A binder for this site on the translation elongation factor-like protein had to meet a chemically mixed surface: a short strand rich in aromatic rings, polar loops bearing histidines, and a positively charged patch of lysine and arginine. The structures described here, and the direction of every change in binding, came from computation and were not checked by experiment.

The target sequence was: MAPDQPIGKITHFYSHLGVGIIALTTSLKVGDSIHVKGHTTDFTQEVKSLQLNHQDVNAGKKGDEIGVKLDQKVRHGDTVSLVTA

The starting antibody Fv was: VH: EVQLVQSGAEVKKPGSSVKVSCKASGYTFSSFDYSWVRQAPGQGLEWMGVIYLLFGTINYAQKFQGRVTITADESTSTAYMELSSLRSEDTAVYYCARASEHTDTLLDYWGQGTLVTVSS VL: NFMLTQPHSVSESPGKTVTISCTRSSGSIKNQFVQWYQQRPGSAPTTVIYEDDLRPSGVPDRFSGSIDSSSNSASLTISGLKTEDEADYYCQSVDDSGIYFVFGGGTKLTVL

In silico complex, binder last:
Amino acid sequence: MAPDQPIGKITHFYSHLGVGIIALTTSLKVGDSIHVKGHTTDFTQEVKSLQLNHQDVNAGKKGDEIGVKLDQKVRHGDTVSLVTA
Amino acid sequence: EVQLVQSGAEVKKPGSSVKVSCKASGYTFSSFDYSWVRQAPGQGLEWMGVIYLLFGTINYAQKFQGRVTITADESTSTAYMELSSLRSEDTAVYYCARASEHTDTLLDYWGQGTLVTVSS
Amino acid sequence: NFMLTQPHSVSESPGKTVTISCTRSSGSIKNQFVQWYQQRPGSAPTTVIYEDDLRPSGVPDRFSGSIDSSSNSASLTISGLKTEDEADYYCQSVDDSGIYFVFGGGTKLTVL
């Protein structure tokens, strides 16, 4: 099992939308699997949609603050990693 | 530094309306959400509603739906709450509160409160 | 849709420890964050715990928060009680949609 590749950190969670903002340090695309981990946070999910500047996009890149629909609550500073099989 | 300064105390008659202002300073007003929370004398905190300025949407607590209107004026960095058809049980301190920078479920800065007294 | 139930009052001596409970009536306490606010008479609330167990800058580490999924409750624990801790304390969370804020009924802490 290969270690997860870090791709960014959570900067904000909009609970009324179920959307977390990730400050990306590398690329992320629809269809990727991510692992969100922090002090009390530990889950994996598929990326089903991405938003940049309130518009749907298929991918984000380093330096983007990208919105991701998340299955569970997250904290500011939680680490996001790409799950590699 | 972050500040929320509310309008002064008001005395109102039953059946009238009140509009409370909440002026923000020390940060970019339009990047945050603003909730209104009231507290009747000797009672607990009661959430009334929220305006999400970044998304341009508003949600009201069911109890106040139809009587409360929350608005904002971005040019003056001011949020407003108007409560209509006032009754004596609406006597309370009304607070505005800003959602935190990191999550919309934490109210991290509060105004000083505005006492609204509804007397018959 | 749900209630957060707190004891009406608690009291304890300086230097001791108190725990204030916050029980959620329906839905799981762990699905949404719990915040704790302190309110002194005549003042607006201020945050002492957010996101279940985090402290804002300037809040002493004798304040701590915890979640107990088995009792469906959150707790605020204050150790080394000081007279300045005398205040009302409110827990707060949101409904399962993440939209509607709910406050607990509040707990008056008396430091004797």

Antibody residues carry the prefix VH or VL and are numbered sequentially along each chain; residues without a prefix belong to the target. In the starting model, CDR-H3 ran along the target from T11 to H16, CDR-H2 covered Y14, H16, L17 and H54, and CDR-L3 met S15 and H16. CDR-L1 and CDR-L2 faced the basic stretch from K73 to R75. Each variant was built on the best design so far, its parent, and compared with it.

The first variant combined VH F55Q with VL D53Q. The phenylalanine, in CDR-H2, had rested against Y14, H16, L17 and H54, while the aspartate, in CDR-L2, had a hydrogen bond to H39 and a salt bridge to R75. The variant ranked lower. VH Q55 hydrogen-bonded to H16 but packed only against L17. VL Q53 hardly reached the target, and VL L54 came off R75, although VL D52 picked up a salt bridge to it. Losing either the ring or the charge could have been responsible.

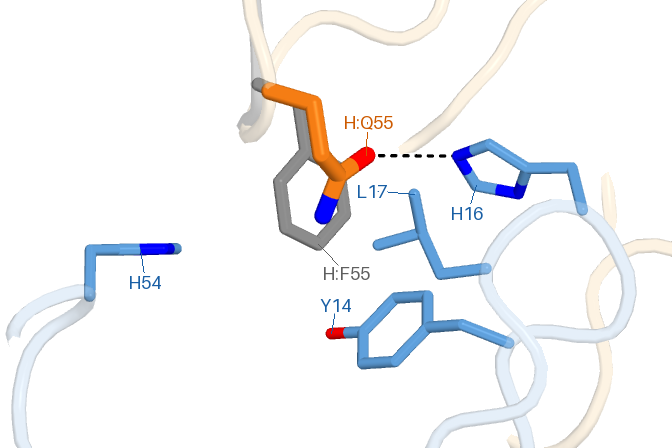
VH F55Q, with the old side chain in gray, the new one in orange, and target Y14, H16, L17 and H54 in blue. The close-ups each come from a single predicted structure, whose polar contacts are dashed; the text counts only contacts that most of the models share.

VL D53G was then paired with VL G98E. Besides removing the same aspartate, this changed a CDR-L3 glycine whose backbone had hydrogen-bonded to S15 and H16. The calculation strongly disfavored the pair. No reliable pose emerged, so the new contacts could not be read. The missing salt bridge and crowding by the glutamate were both plausible causes.

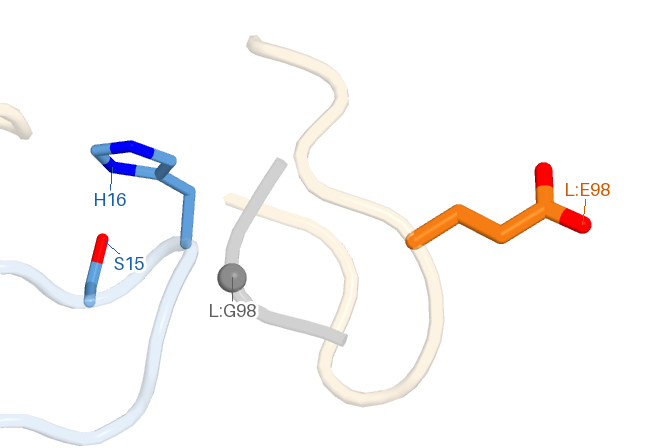
VL G98E, laid onto the parent's pose, with target S15 and H16.

VH L106T replaced a CDR-H3 leucine that had no persistent contact with the target. It was predicted to stabilize the complex and became the parent. The threonine made no lasting contact either, but hydrogen bonds shifted elsewhere: VH T103 gained one to the F13 backbone and VL Q32 one to S15, while those from VH H102 to the T11 backbone and from VH D104 to S15 disappeared. The effect was probably indirect, through the way the loop sat.

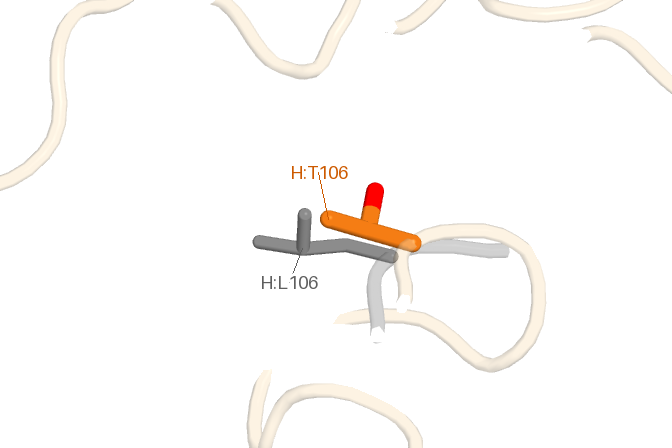
VH L106T, with no target residue near enough to be drawn.

On this background, VH F55D and VL D53P replaced the ring lying against Y14, H16, L17 and H54 and the carboxylate paired with R75. This variant ranked far lower. VH D55 made only a hydrogen bond to H16, and VL P53 merely grazed R75. VL D52 again bridged to R75, but VL L54 lost its packing there, and the bonds from VL Q32 to S15 and VL G98 to H16 were lost. A charge probably suited the ring's partly nonpolar surroundings poorly, though the proline may also have distorted CDR-L2.

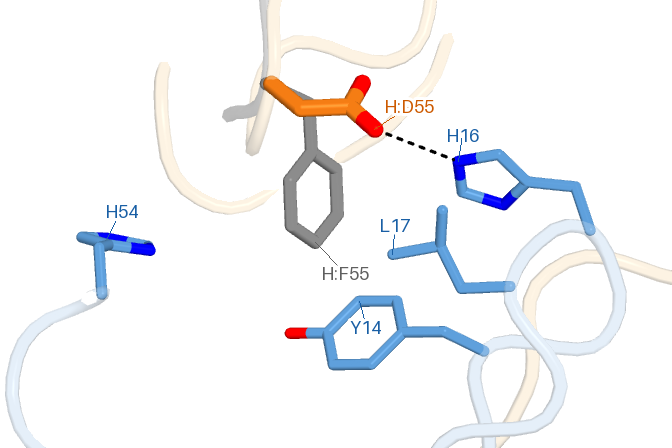
VH F55D among target Y14, H16, L17 and H54.

VH F55M exchanged the same ring for a flexible hydrophobic chain, together with VL N31D at a CDR-L1 position that only brushed K73. The combination was predicted to destabilize the complex. Methionine kept the packing against Y14, L17 and H54 but not H16, and the aspartate remained at the fringe of K73. The contacts suggested that methionine covered the patch less fully than a flat ring, but the two replacements were not separated.

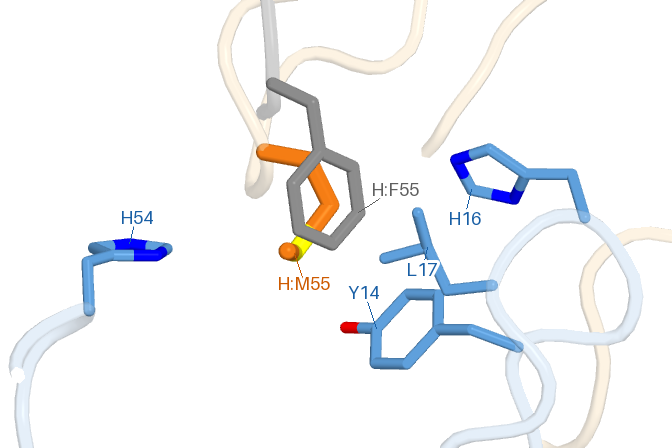
VH F55M beside target Y14, H16, L17 and H54.

The next variant carried VH S31K and VH Y52R. The CDR-H1 serine had made no steady contact, whereas the CDR-H2 tyrosine had leaned on H16. The calculation favored the pair, and both were carried forward. The arginine still lay against H16, the lysine found no regular partner, and VL E51 gained packing against R75. A planar guanidinium group can stack on histidine much as an aromatic ring does, which may explain the retained contact, but neither replacement could be credited alone.

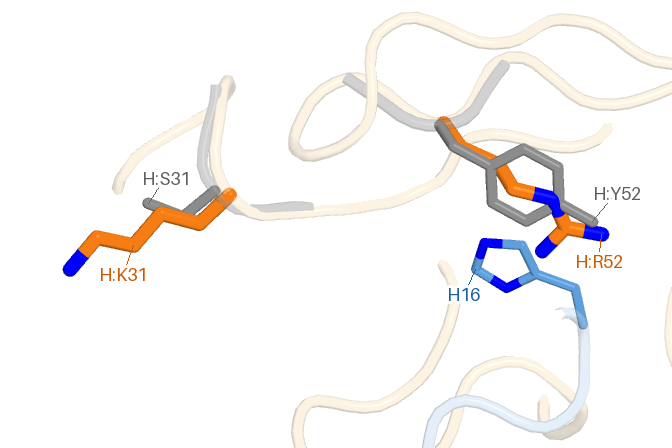
VH Y52R and VH S31K, shown with target H16.

VH L54M altered a CDR-H2 leucine that, in this parent, packed against Y14. The ranking was essentially unchanged, and the leucine stayed. Methionine only skimmed Y14 and H54, suggesting that close packing from this position contributed little.

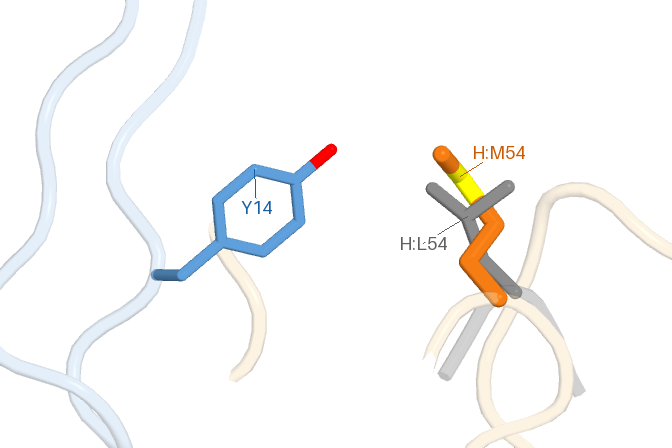
VH L54M next to target Y14.

In CDR-L3, VL S97Q lengthened a serine at the margin of S15 and H16. The calculation was indifferent, so the parent was kept. Glutamine engaged those residues no more closely, and its extra reach apparently found nothing to use.

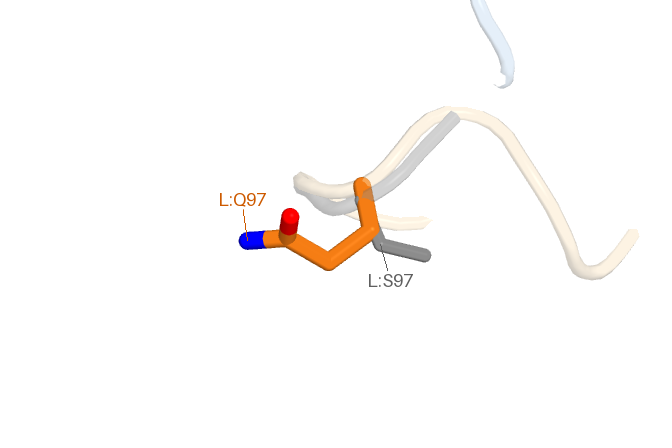
VL S97Q, with no target residue within drawing distance.

VH D104S shortened a CDR-H3 aspartate that packed against Y14 and S15 and hydrogen-bonded to the backbone of S15 and H16, as well as to the H16 side chain. The variant ranked lower. Serine bonded to S15 and, through its own backbone, to F13, but no longer held H16. VH T103 also lost its bond to F13, while VH L54 gained contact with H54 and VL G98 with S15. A single hydroxyl probably could not replace a carboxylate that accepted several hydrogen bonds at once.

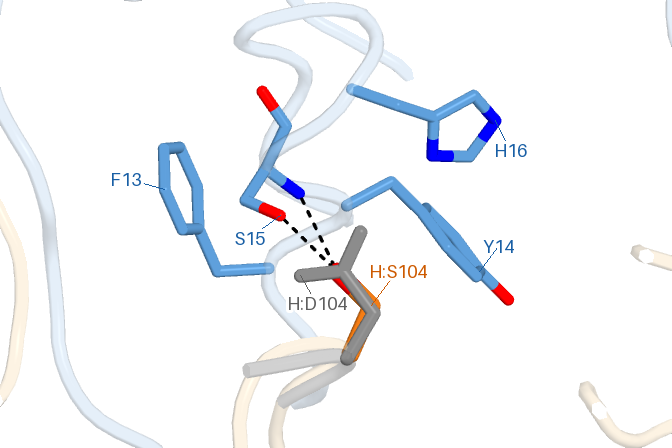
VH D104S with target F13, Y14, S15 and H16.

VL G98P put a rigid ring in place of the CDR-L3 glycine, which by now touched S15 and H16 only lightly. The replacement was disfavored. Proline packed against S15, but neighboring VL I99 lost its contact with H16. Restricting the backbone may have moved the loop enough to trade a useful contact for a poorer one.

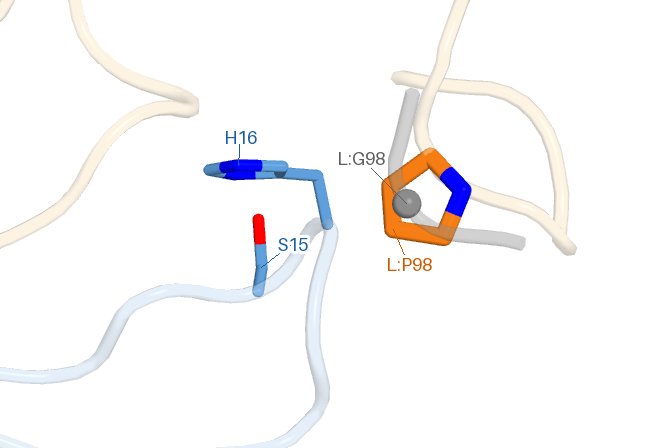
VL G98P near target S15 and H16.

VH H102R changed a CDR-H3 histidine that shared a main-chain hydrogen bond with F13 and lay against H76. It ranked higher and became the new parent. Arginine preserved both interactions, and the only other change was that VL E51 stopped packing against R75. The contacts therefore did not explain the gain.

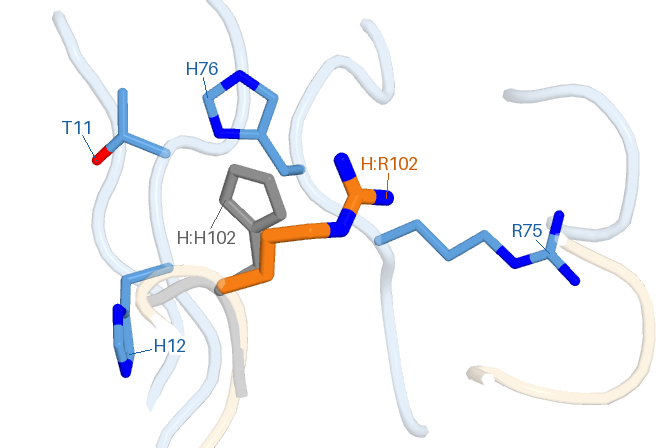
VH H102R with target T11, H12, R75 and H76.

VH F55V, made alone, replaced the ring that in this parent covered Y14, H16 and L17. It was predicted to destabilize the complex greatly. Valine scarcely reached H16 and L17, and VH L54 lost its packing against Y14 as well. This isolated the importance of VH position 55. Hydrophobicity alone seemed insufficient, and a need for a broad aromatic face was consistent with the earlier glutamine, aspartate and methionine variants.

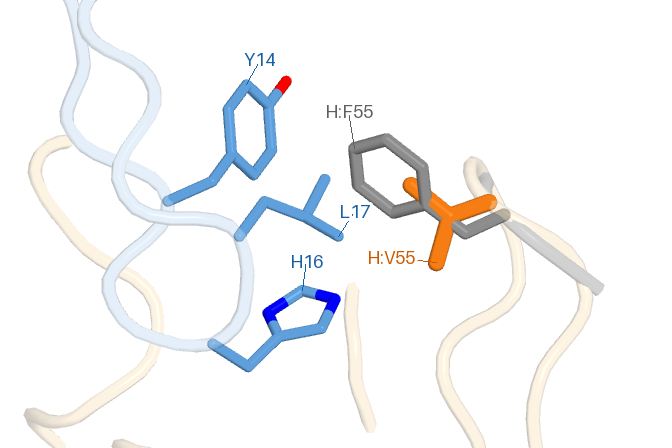
VH F55V beside target Y14, H16 and L17.

VH D104S was tried again, now alongside VH R102, with the aspartate still engaging Y14, S15 and H16. This time it ranked far below its parent. Serine made the same bonds to F13 and S15 as before and again released H16. VL G98 gained a backbone bond to S15, while VL Q32 lost its bond there. The missing carboxylate remained the likely cause, with a cost that seemed to depend on the background.

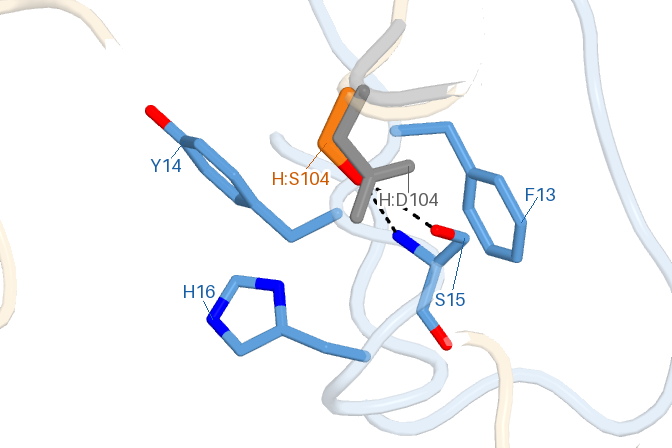
VH D104S in the VH R102 background, with target F13, Y14, S15 and H16.

VL N31R placed a positive charge where the asparagine had been in glancing contact with K73. The variant ranked about level with the parent and was not adopted. Arginine stayed just as peripheral, probably too loosely apposed to the lysine for repulsion to matter.

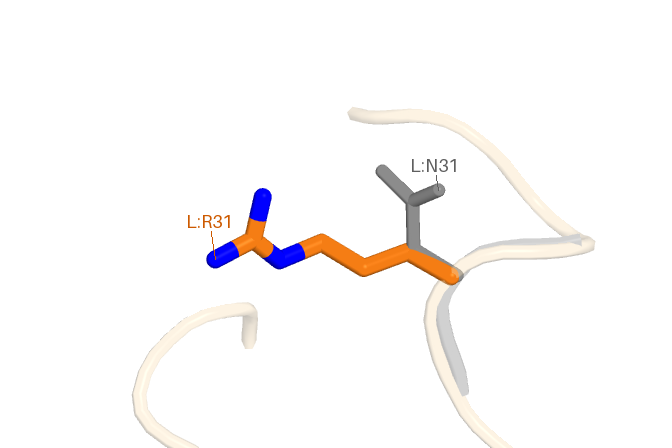
VL N31R, with no target residue close enough to appear.

VH D104T substituted a branched, hydroxyl-bearing side chain for the aspartate that held Y14, S15 and H16. The calculation strongly disfavored it. Threonine packed against Y14 and bonded to the backbone of F13 and S15, but not to H16. The bonds from VH E101 to H12, VH T103 to F13 and VL Q32 to S15 were lost, and new contacts from VH F55 to H54, VH R102 to H76 and VL G98 to S15 did not compensate. As with serine, a neutral hydroxyl appeared unable to anchor this target loop as the carboxylate had.

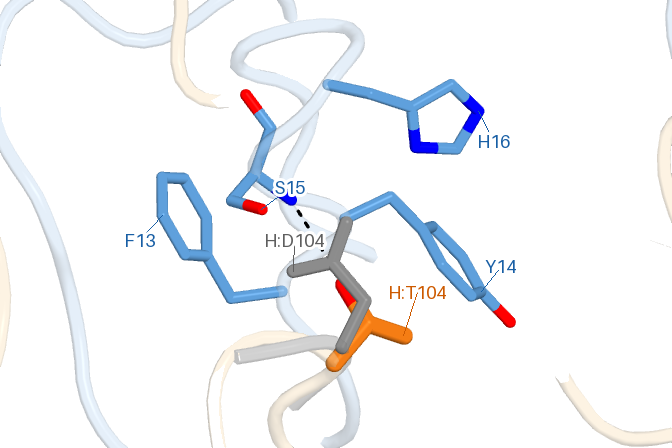
VH D104T with target F13, Y14, S15 and H16.

The best design overall carried VH S31K, VH Y52R, VH H102R and VH L106T, with VL unchanged. It ranked far higher than the starting antibody, and its interface was predicted with confidence.

Its sequence was: VH: EVQLVQSGAEVKKPGSSVKVSCKASGYTFSKFDYSWVRQAPGQGLEWMGVIRLLFGTINYAQKFQGRVTITADESTSTAYMELSSLRSEDTAVYYCARASERTDTTLDYWGQGTLVTVSS VL: NFMLTQPHSVSESPGKTVTISCTRSSGSIKNQFVQWYQQRPGSAPTTVIYEDDLRPSGVPDRFSGSIDSSSNSASLTISGLKTEDEADYYCQSVDDSGIYFVFGGGTKLTVL

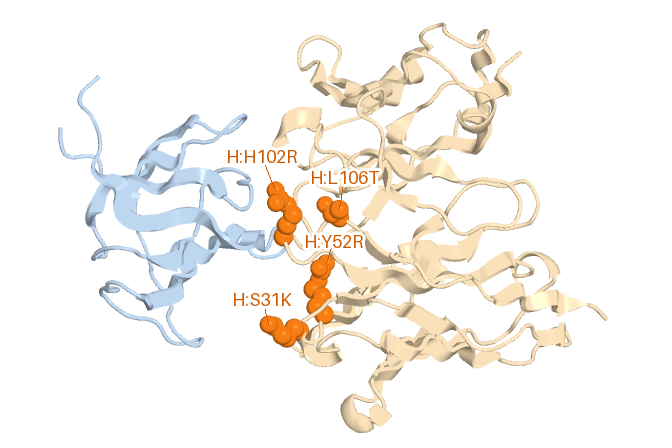
The whole final complex, with the target in pale blue, the antibody in pale orange, and side chains that differ from the start as orange spheres.

Taken together, the predictions favored a binder with two anchors: an aromatic ring at VH 55 spread over Y14, H16 and L17, and an aspartate at VH 104 accepting hydrogen bonds from the S15–H16 loop. Around them, CDR-H3 bonded to the target strand at H12 and F13, with arginine preferred to histidine at VH 102 beside H76, and threonine to leucine at the noncontacting VH 106. Arginine at VH 52, against H16, was favored in combination with lysine at VH 31. The basic patch was met by packing from VL F33 and VL L54 and by salt bridges from VL D52 and VL D53. Every variant lacking VL D53 ranked lower, although each carried a second replacement. VH 54, VL 31 and VL 97 tolerated the single replacements tried without benefit. The calculations argued against small or polar residues at VH 55, serine or threonine at VH 104, and proline in place of the glycine at VL 98.